A single glutamate on a strand gave this site its character: an acid among largely greasy neighbours, and the residue that the starting binder held by polar contacts from its second loop. The target was a DUF4440 domain-containing protein from Pseudomonadota, and the binder was a nanobody, which reaches its target mainly through three loops, CDR1 to CDR3. Everything said here about structure and binding came from computational prediction; none of it was measured.

Target sequence: MLKNKIAYSALLIATFFISFNAHSEEARIENAEERQVMSLINKMTSSLQRGDIEKVMSTYEEGAIVMFEPGMALADREVSAQIFQEMAALKPEVTYSGHEVFIAGNIAMHISPWSMKGKTPDGQEVKQSGLSVAILRRQKDGDWKMIIDNPYASRLEN
Starting binder sequence: QVQLQESGGGLVQAGGSLRLSCAASGQGLGILALGWFRQAPGKEREFVALINPYTGRTYYADSVQGRFTISRDNAETTVYLQMNSLKPEDTAVYYCAAGVFAFFDLPGLYKYWGQGTQVTVSS

Here is the predicted structure of the unmutated complex.
């Protein structure tokens, strides 16, 4: 009788701890994946601000589509790198006013309103803003890379 | 390096037409947009027109919309500005320029400039 009560109590405690730990591990893994996606976006932005174009390009898959103007999809990696080099000459300062990350299997979507300040070589101020939607794919090594980068997602609102 | 050479400027009566040409040569042309700016006496250079090198989409300043047409040849090394219904206010030195198209209306983003061609529209 005492052995049965101890056995039931031990089983209930073990079952509760297993369920609690499994739930906490799933939430921790989701937060870690969201942080990985955010880290990739931040790597691209900080690399552009430093003028490190090799590191900018490393955040994209080889066949990634980048929109440098509303409605212009460019998949040419060499041309994209040259355009990023020209953009870096503006000494851009990019600010994100929020982030949403959605993950489905090996695909992620990052949504963020952004603003940018920069200066032309002759001293003219540049200001721009928009809504960024980036699509990312998980790589074999567990890192993320962008496959579609659209900083003009709000263009169809009017 | 990129070299730009304008031609086709001149004197024309109000209501008339002119066609400007810009011949481009050199290395790195494939990533640069080609377009037109103008500068009237005592004023800053202002954007006139641009053609996107990848989509062929054209962009115009409000002051020339519907009157000016930008185009380019099949080799994409010469850009044209057809200027119709010219007004005295169109009098300026017209410059061909090459630069980053993402912020196309800012003169400071254009690395390469032609020498300019004078357009004078008499009343």
């Amino acid at each position: 009788m005492l052995k049965n009560k101890i056995a039931y109590s031990a089983l209930l405690i073990a079952t509760f701890f297993i369920s609690f730990n499994a739930h906490s591990e799933e939430a921790r893994i989701e937060n870690a994946e969201e942080r990985q996606v955010m880290s990739l976006i931040n790597k691209m932005t900080s690399s552009l601000q430093r003028g490190d174009i090799e590191k900018v390009m490393s955040t994209y898959e080889e066949g990634a589509i980048v929109m440098f103007e509303p409605g212009m999809a460019l998949a040419d990696r060499e041309v994209s790198a040259q355009i990023f080099q020209e953009m870096a000459a503006l000494k851009p300062e990019v600010t994100y006013s929020g982030h949403e990350v959605f993950i489905a299997g090996n695909i992620a979507m990052h949504i963020s309103p952004w603003s940018m300040k920069g200066k032309t070589p002759d001293g003219q101020e540049v200001k721009q803003s928009g809504l960024s939607v980036a699509i990312l794919r998980r790589q074999k090594d567990g890192d993320w890379k962008m496959i579609i980068d659209n900083p003009y997602a709000s263009r169809l609102e009017n | 390096q990129v070299q730009l050479q304008e031609s086709g400027g001149g004197l024309v009566q109000a209501g008339g037409s002119l066609r400007l040409s810009c011949a481009a040569s050199g290395q790195g042309l494939g990533i640069l947009a080609l377009g037109w700016f103008r500068q009237a006496p005592g004023k800053e250079r202002e954007f006139v027109a641009l053609i996107n090198p990848y989509t062929g989409r054209t962009y115009y300043a409000d002051s020339v919309q519907g009157r000016f047409t930008i185009s380019r040849d099949n080799a994409e090394t010469t850009v044209y500005l057809q200027m119709n219904s010219l007004k005295p206010e169109d009098t300026a030195v017209y410059y061909c320029a090459a630069g980053v198209f993402a912020f196309f209306d800012l003169p400071g983003l254009y690395k390469y400039w032609g020498q300019g061609t004078q357009v004078t529209v008499s009343s």

Residues are numbered sequentially along each chain as shown. The glutamate was the target's E69, which accepted the attention of binder residues N52 and Y59, both hydrogen-bonded to it. Around it, binder residues Y54 and T55 packed against target M72, while the binder's CDR3 laid F101, F103, L106 and L109 over a mostly hydrophobic stretch that included target L90, M116 and V126. At one edge, binder K111 formed a salt bridge with target E86. This starting design was the first current lead.

The first mutant carried I31N/N52Y. In the lead, I31 in CDR1 packed on target V79 and Q82, and N52 in CDR2 hydrogen-bonded to E69. On the matter of I31N/N52Y, predicted binding suffered badly, and the lead stayed as it was. The model gave no trustworthy placement for either new side chain. A likely reason is that a polar asparagine suited the greasy side of V79 poorly, but the two substitutions were never separated.

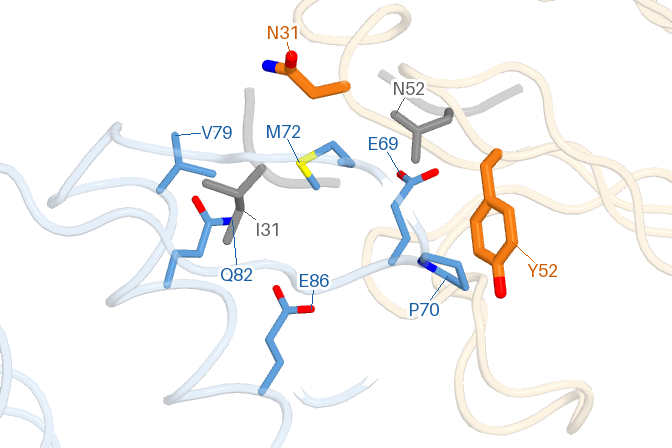
I31N/N52Y near target residues E69, V79, Q82 and E86, with the old side chains in gray, the new ones in orange and the target's residues in blue. Here and below, any dashes link polar atoms that lie close in one sampled model; some don't hold up in repeat predictions, and the text doesn't count them.

The next mutant was L109N, in CDR3. L109 packed on target L90 and T120. Once L109N was adopted, the binder was predicted to bind the target more loosely, so the substitution was dropped. The pose was too uncertain to read new contacts from. Asparagine is polar and probably made a poor partner for L90.

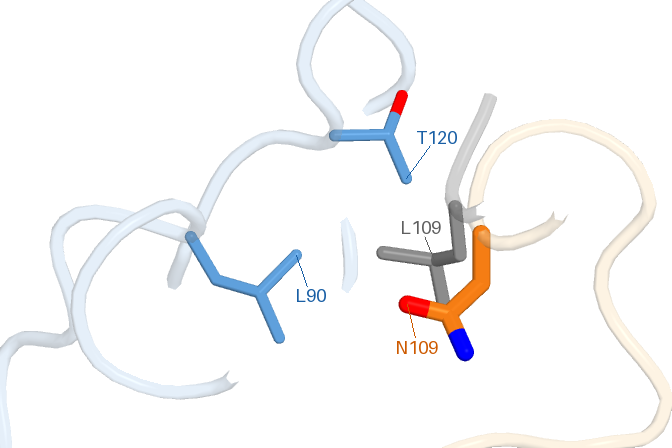
L109N beside target residues L90 and T120.

L109M/K111N returned to the same position and also changed the lysine that both packed on and salt-bridged to target E86. CDR3 L109M/K111N in the binder was predicted to weaken binding to the target, and the lead was kept. M109 still packed on L90 and T120, whereas N111 made only slight contact with E86. The lost charge pairing probably mattered, since asparagine is neutral, though the methionine could have contributed too.

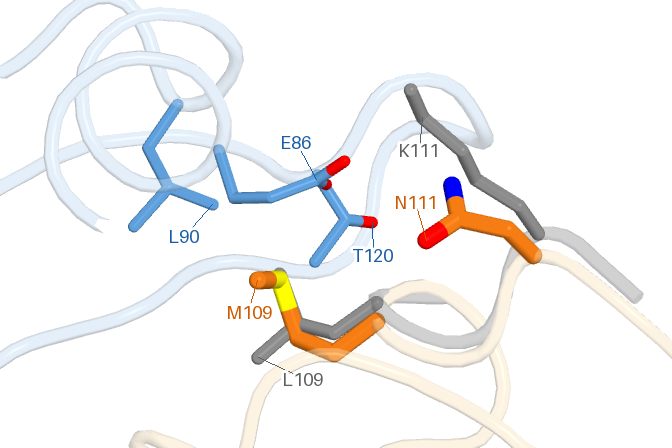
L109M/K111N near target residues E86, L90 and T120.

G108Q/L109H followed. In the lead, G108 made a hydrogen bond through its own backbone to target Q124, and L109 kept its packing on L90 and T120. G108Q/L109H appeared, in the predictions, to impair binding severely, and neither substitution was carried forward. No reliable pose emerged, so the new contacts are unknown. Histidine is more polar than leucine and may have fitted L90 less well; the share owed to glutamine at 108 cannot be told.

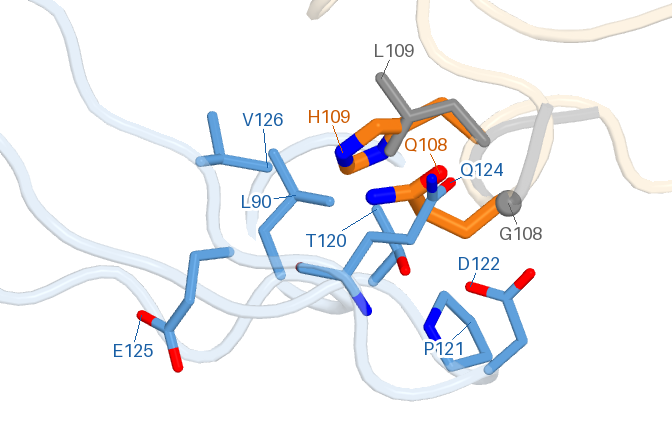
G108Q/L109H laid onto the earlier design's pose, near target residues L90, T120, Q124 and V126.

The G30L mutant changed one CDR1 residue that had no steady contact with the target. Entry for the G30L variant of this binder. Verdict: improved binder, by prediction. It became the current lead. L30 packed on target V79 and I83, most likely because a hydrophobic side chain now stood where glycine had none. Nearby, binder L32 gained packing on M72, and F101 moved its contacts from F68, E69 and M72 to E86 and M87. As the only substitution made, G30L can take the credit.

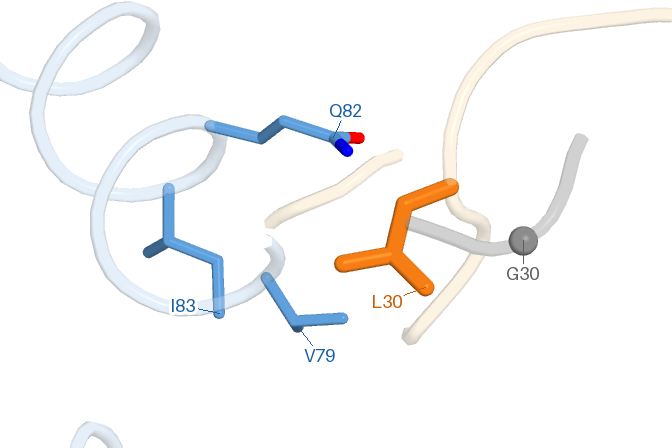
G30L near target residues V79, Q82 and I83.

L32M/G108L was built on that lead. L32 packed on target M72 and I83, and G108 still made its backbone hydrogen bond to Q124. Adding L32M/G108L to the binder was expected to make binding weaker, and the lead did not change. M32 kept the contacts of the old leucine. L108 packed on T120 and D122 instead of bonding to Q124, and L109 lost its packing on L90. One possible reason is that leucine's greasy side chain gained little beside the charged D122, but the pair was not tested apart.

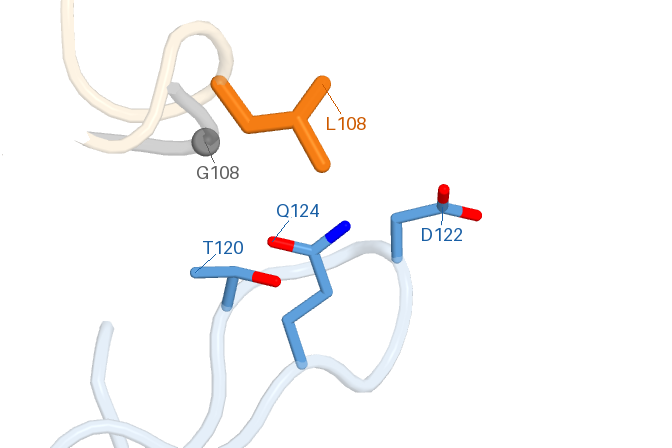
G108L near target residues T120, D122 and Q124.

L32I/A102S came next. L32 still packed on M72 and I83, while A102 in CDR3 made only slight contact with E69. On the matter of L32I/A102S, binding was predicted to improve, and the mutant became the current lead. I32 packed on E69 and M72. S102 hydrogen-bonded to E69 through its side chain as well as its backbone, plausibly because serine brings a hydroxyl that alanine lacks. The backbone bond from G108 to Q124 disappeared, yet the prediction still rose. Which substitution helped more is unknown.

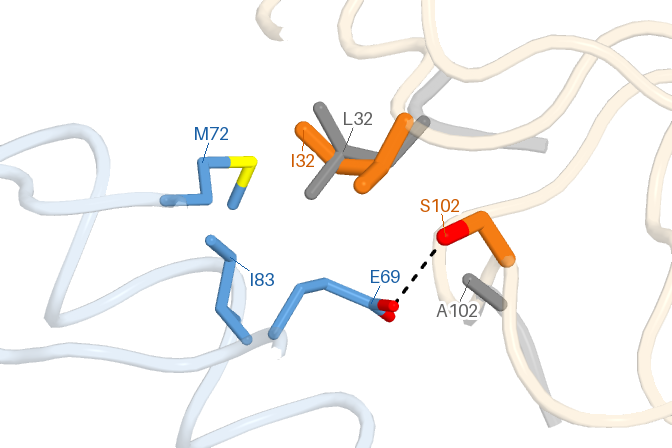
L32I/A102S near target residues E69, M72 and I83.

The L106E mutant replaced a CDR3 leucine that packed on target T120 and Q124. Once L106E was adopted, the binder was predicted to bind the target more loosely, and it was set aside. E106 made only weak contact with Q124, E125 and V126. The probable cost was a negative charge placed near the acidic E125, in exchange for a hydrophobic side chain.

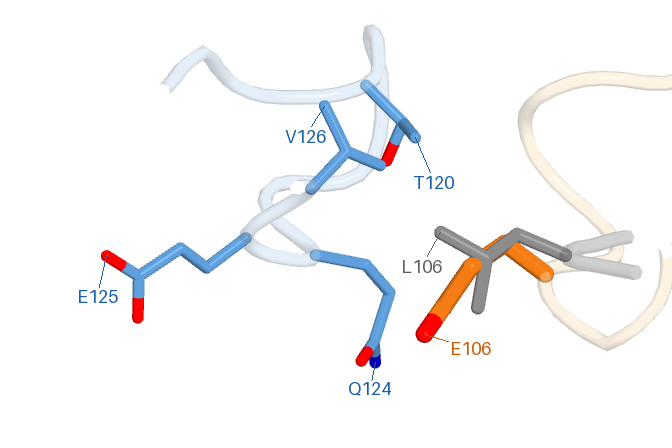
L106E near target residues T120, Q124, E125 and V126.

L29S/I32F/L106I altered two CDR1 residues and one in CDR3. L29 had no steady target contact, I32 packed on E69 and M72, and L106 packed on T120 and Q124. CDR1 and CDR3 L29S/I32F/L106I in the binder was predicted to strengthen binding, and all three substitutions were carried forward. S29 still had no steady contact. F32 packed on M72 and I83, I106 packed on Q124 and V126, and the backbone bond from G108 to Q124 returned. Hydrophobic side chains facing M72, I83 and V126 offer a reasonable explanation, but the gain belongs to the set.

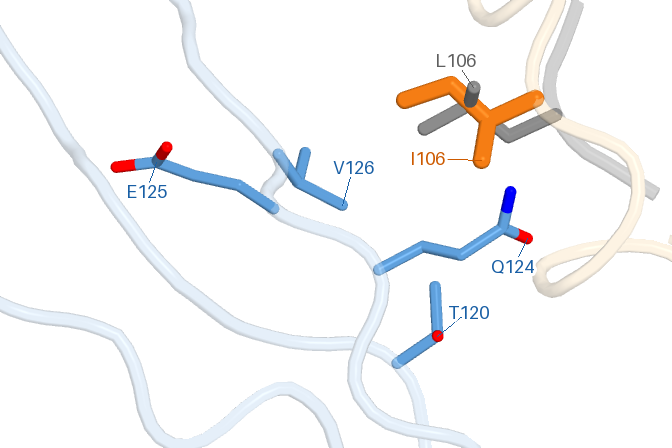
L106I near target residues T120, Q124, E125 and V126.

R57T changed a CDR2 arginine whose side chain hydrogen-bonded to the backbone of target P70 while its positive charge sat close to that of target R155. R57T appeared to have essentially no effect on predicted binding, and the lead was retained. T57 made no steady contact. Losing the hydrogen bond may have been offset by losing the repulsion between like charges.

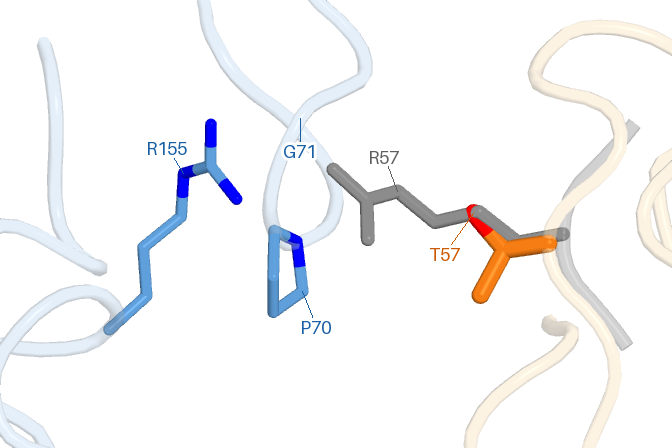
R57T near target residues P70, G71 and R155.

V100L enlarged a CDR3 side chain that packed on target E86. Entry for the V100L variant of this binder. Verdict: impaired binder, by prediction, so valine stayed. L100 kept E86 and added I83, while binder Y54 lost its packing on L74. The contacts at position 100 do not explain the drop; the larger side chain may have disturbed its surroundings.

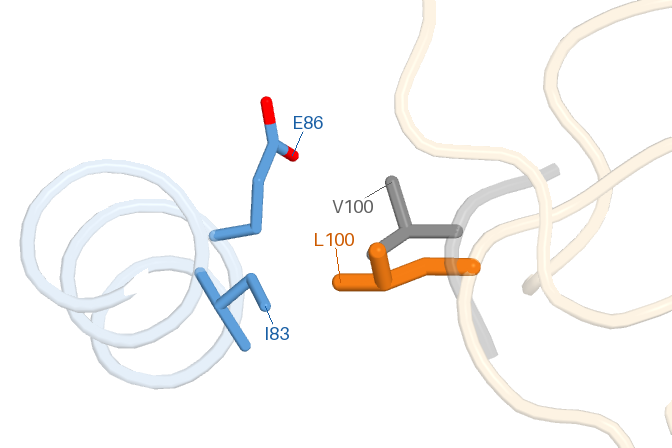
V100L near target residues I83 and E86.

P107L replaced a CDR3 proline that only grazed target Q124. Adding P107L to the binder was expected to make binding far weaker, and it was rejected. The model offered no dependable pose. With so little contact to lose, the proline may have served mainly to restrain the loop, since its ring limits backbone freedom.

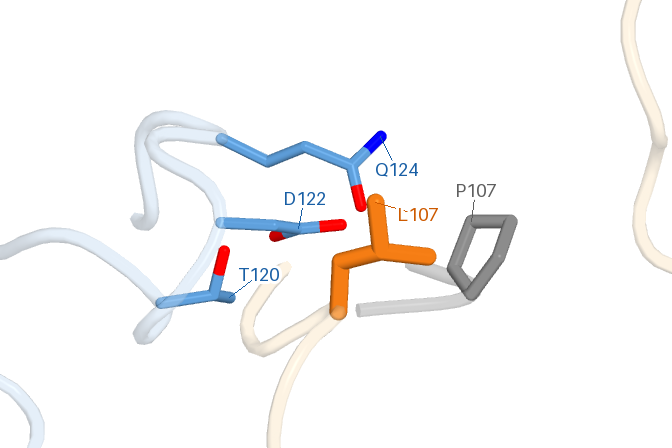
P107L laid onto the earlier design's pose, near target residues T120, D122 and Q124.

S102Y/G108D changed the serine bonded to E69 and the glycine whose backbone bonded to Q124. On the matter of S102Y/G108D, predicted binding suffered severely, and the lead stood. Y102 made only slight contact with F68, so both bonds from S102 to E69 were gone. D108 hydrogen-bonded to T120 and packed on T120 and D122, but its negative charge lay close to that of D122, a likely penalty. F103 picked up L90 and M116 while losing E69. The two substitutions cannot be weighed separately.

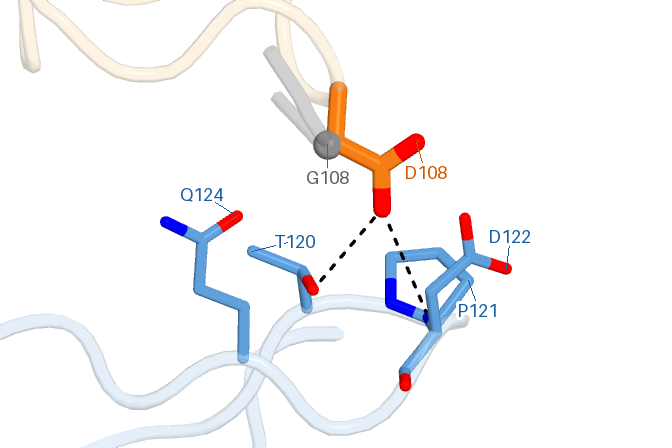
G108D near target residues T120, P121, D122 and Q124.

F101N/G108N removed an aromatic side chain that packed on target E86 and M87, and again altered the glycine bonded to Q124. Once F101N/G108N was adopted, the binder was predicted to bind far more loosely, and neither substitution was kept. There was no credible pose to inspect. Asparagine offers much less hydrophobic surface than phenylalanine, which may explain part of the loss.

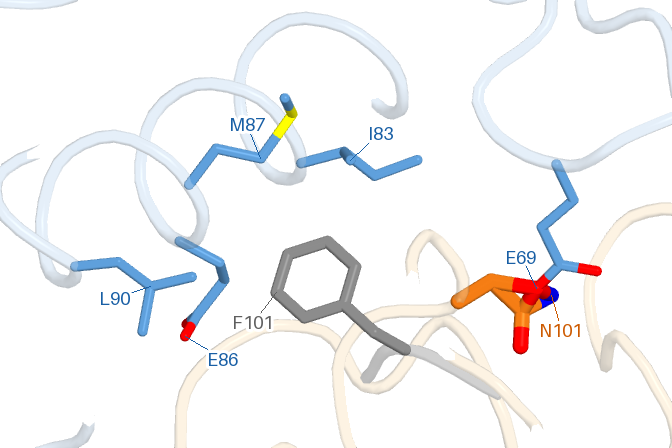
F101N near target residues E69, I83, E86 and M87.

R57F/F103I came after it. R57 still bonded to the backbone of P70 and sat near R155, and F103 packed on E69 and Q128. CDR2 and CDR3 R57F/F103I in the binder was predicted to strengthen binding, and the mutant became the current lead. F57 packed on P70, G71 and R155, and T55 gained packing on G71. I103 kept the contacts of the old phenylalanine. An uncharged aromatic ring probably suited the surface beside R155 better than another positive charge, though F103I was not tested alone.

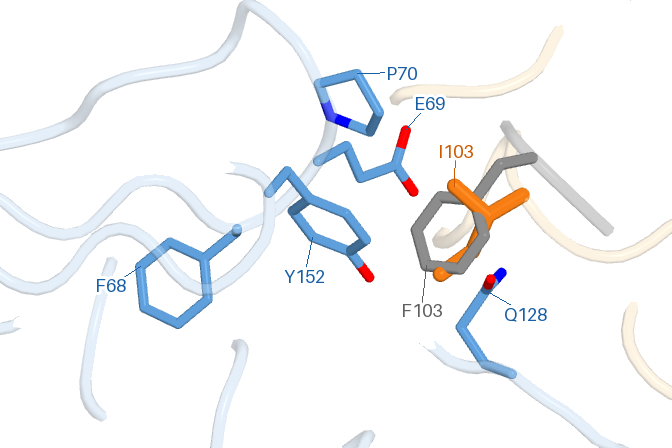
F103I near target residues F68, E69, P70 and Q128.

That last mutant was the overall best, predicted to be far better than the starting design, with a confidently modelled interface.

Final binder sequence: QVQLQESGGGLVQAGGSLRLSCAASGQGSLIFALGWFRQAPGKEREFVALINPYTGFTYYADSVQGRFTISRDNAETTVYLQMNSLKPEDTAVYYCAAGVFSIFDIPGLYKYWGQGTQVTVSS

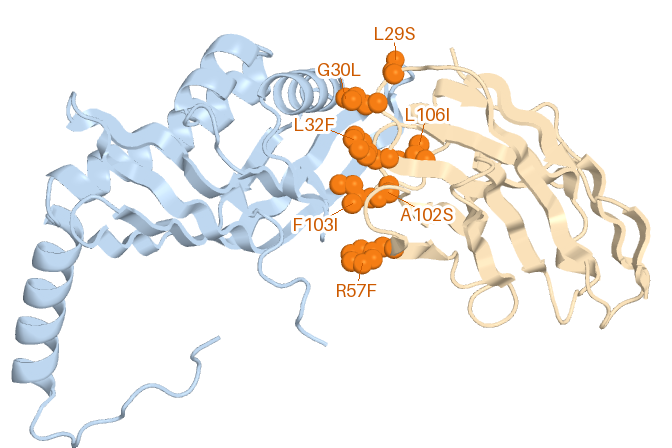
The whole final complex, with the target in pale blue, the binder in pale orange and the side chains that differ from the start as orange spheres.

For this target, the predictions favor a binder that covers the greasy surface and meets its acids with matching polar groups. In CDR1, a hydrophobic residue at 30 has the clearest support, because G30L was tested alone. Position 32 also seems to want a hydrophobic side chain facing M72, and phenylalanine was the last one kept, though every change there came with others.

Around E69, N52 and S102 are worth keeping for their hydrogen bonds. At 57, threonine alone changed little, while phenylalanine arrived in a better pair; an aromatic without positive charge is therefore a sensible but unisolated choice beside R155.

In CDR3, the predictions favor valine at 100, phenylalanine at 101, proline at 107 and lysine at 111 to pair with E86, with the evidence for 101 and 111 coming only from paired changes. Position 106 should stay hydrophobic and avoid acid near E125. Leucine at 109 outlasted every replacement tried, most clearly asparagine, which was tested alone. Glycine at 108 also outlasted every replacement, always in combination, so it is best left alone even though its bond to Q124 came and went among the improving designs.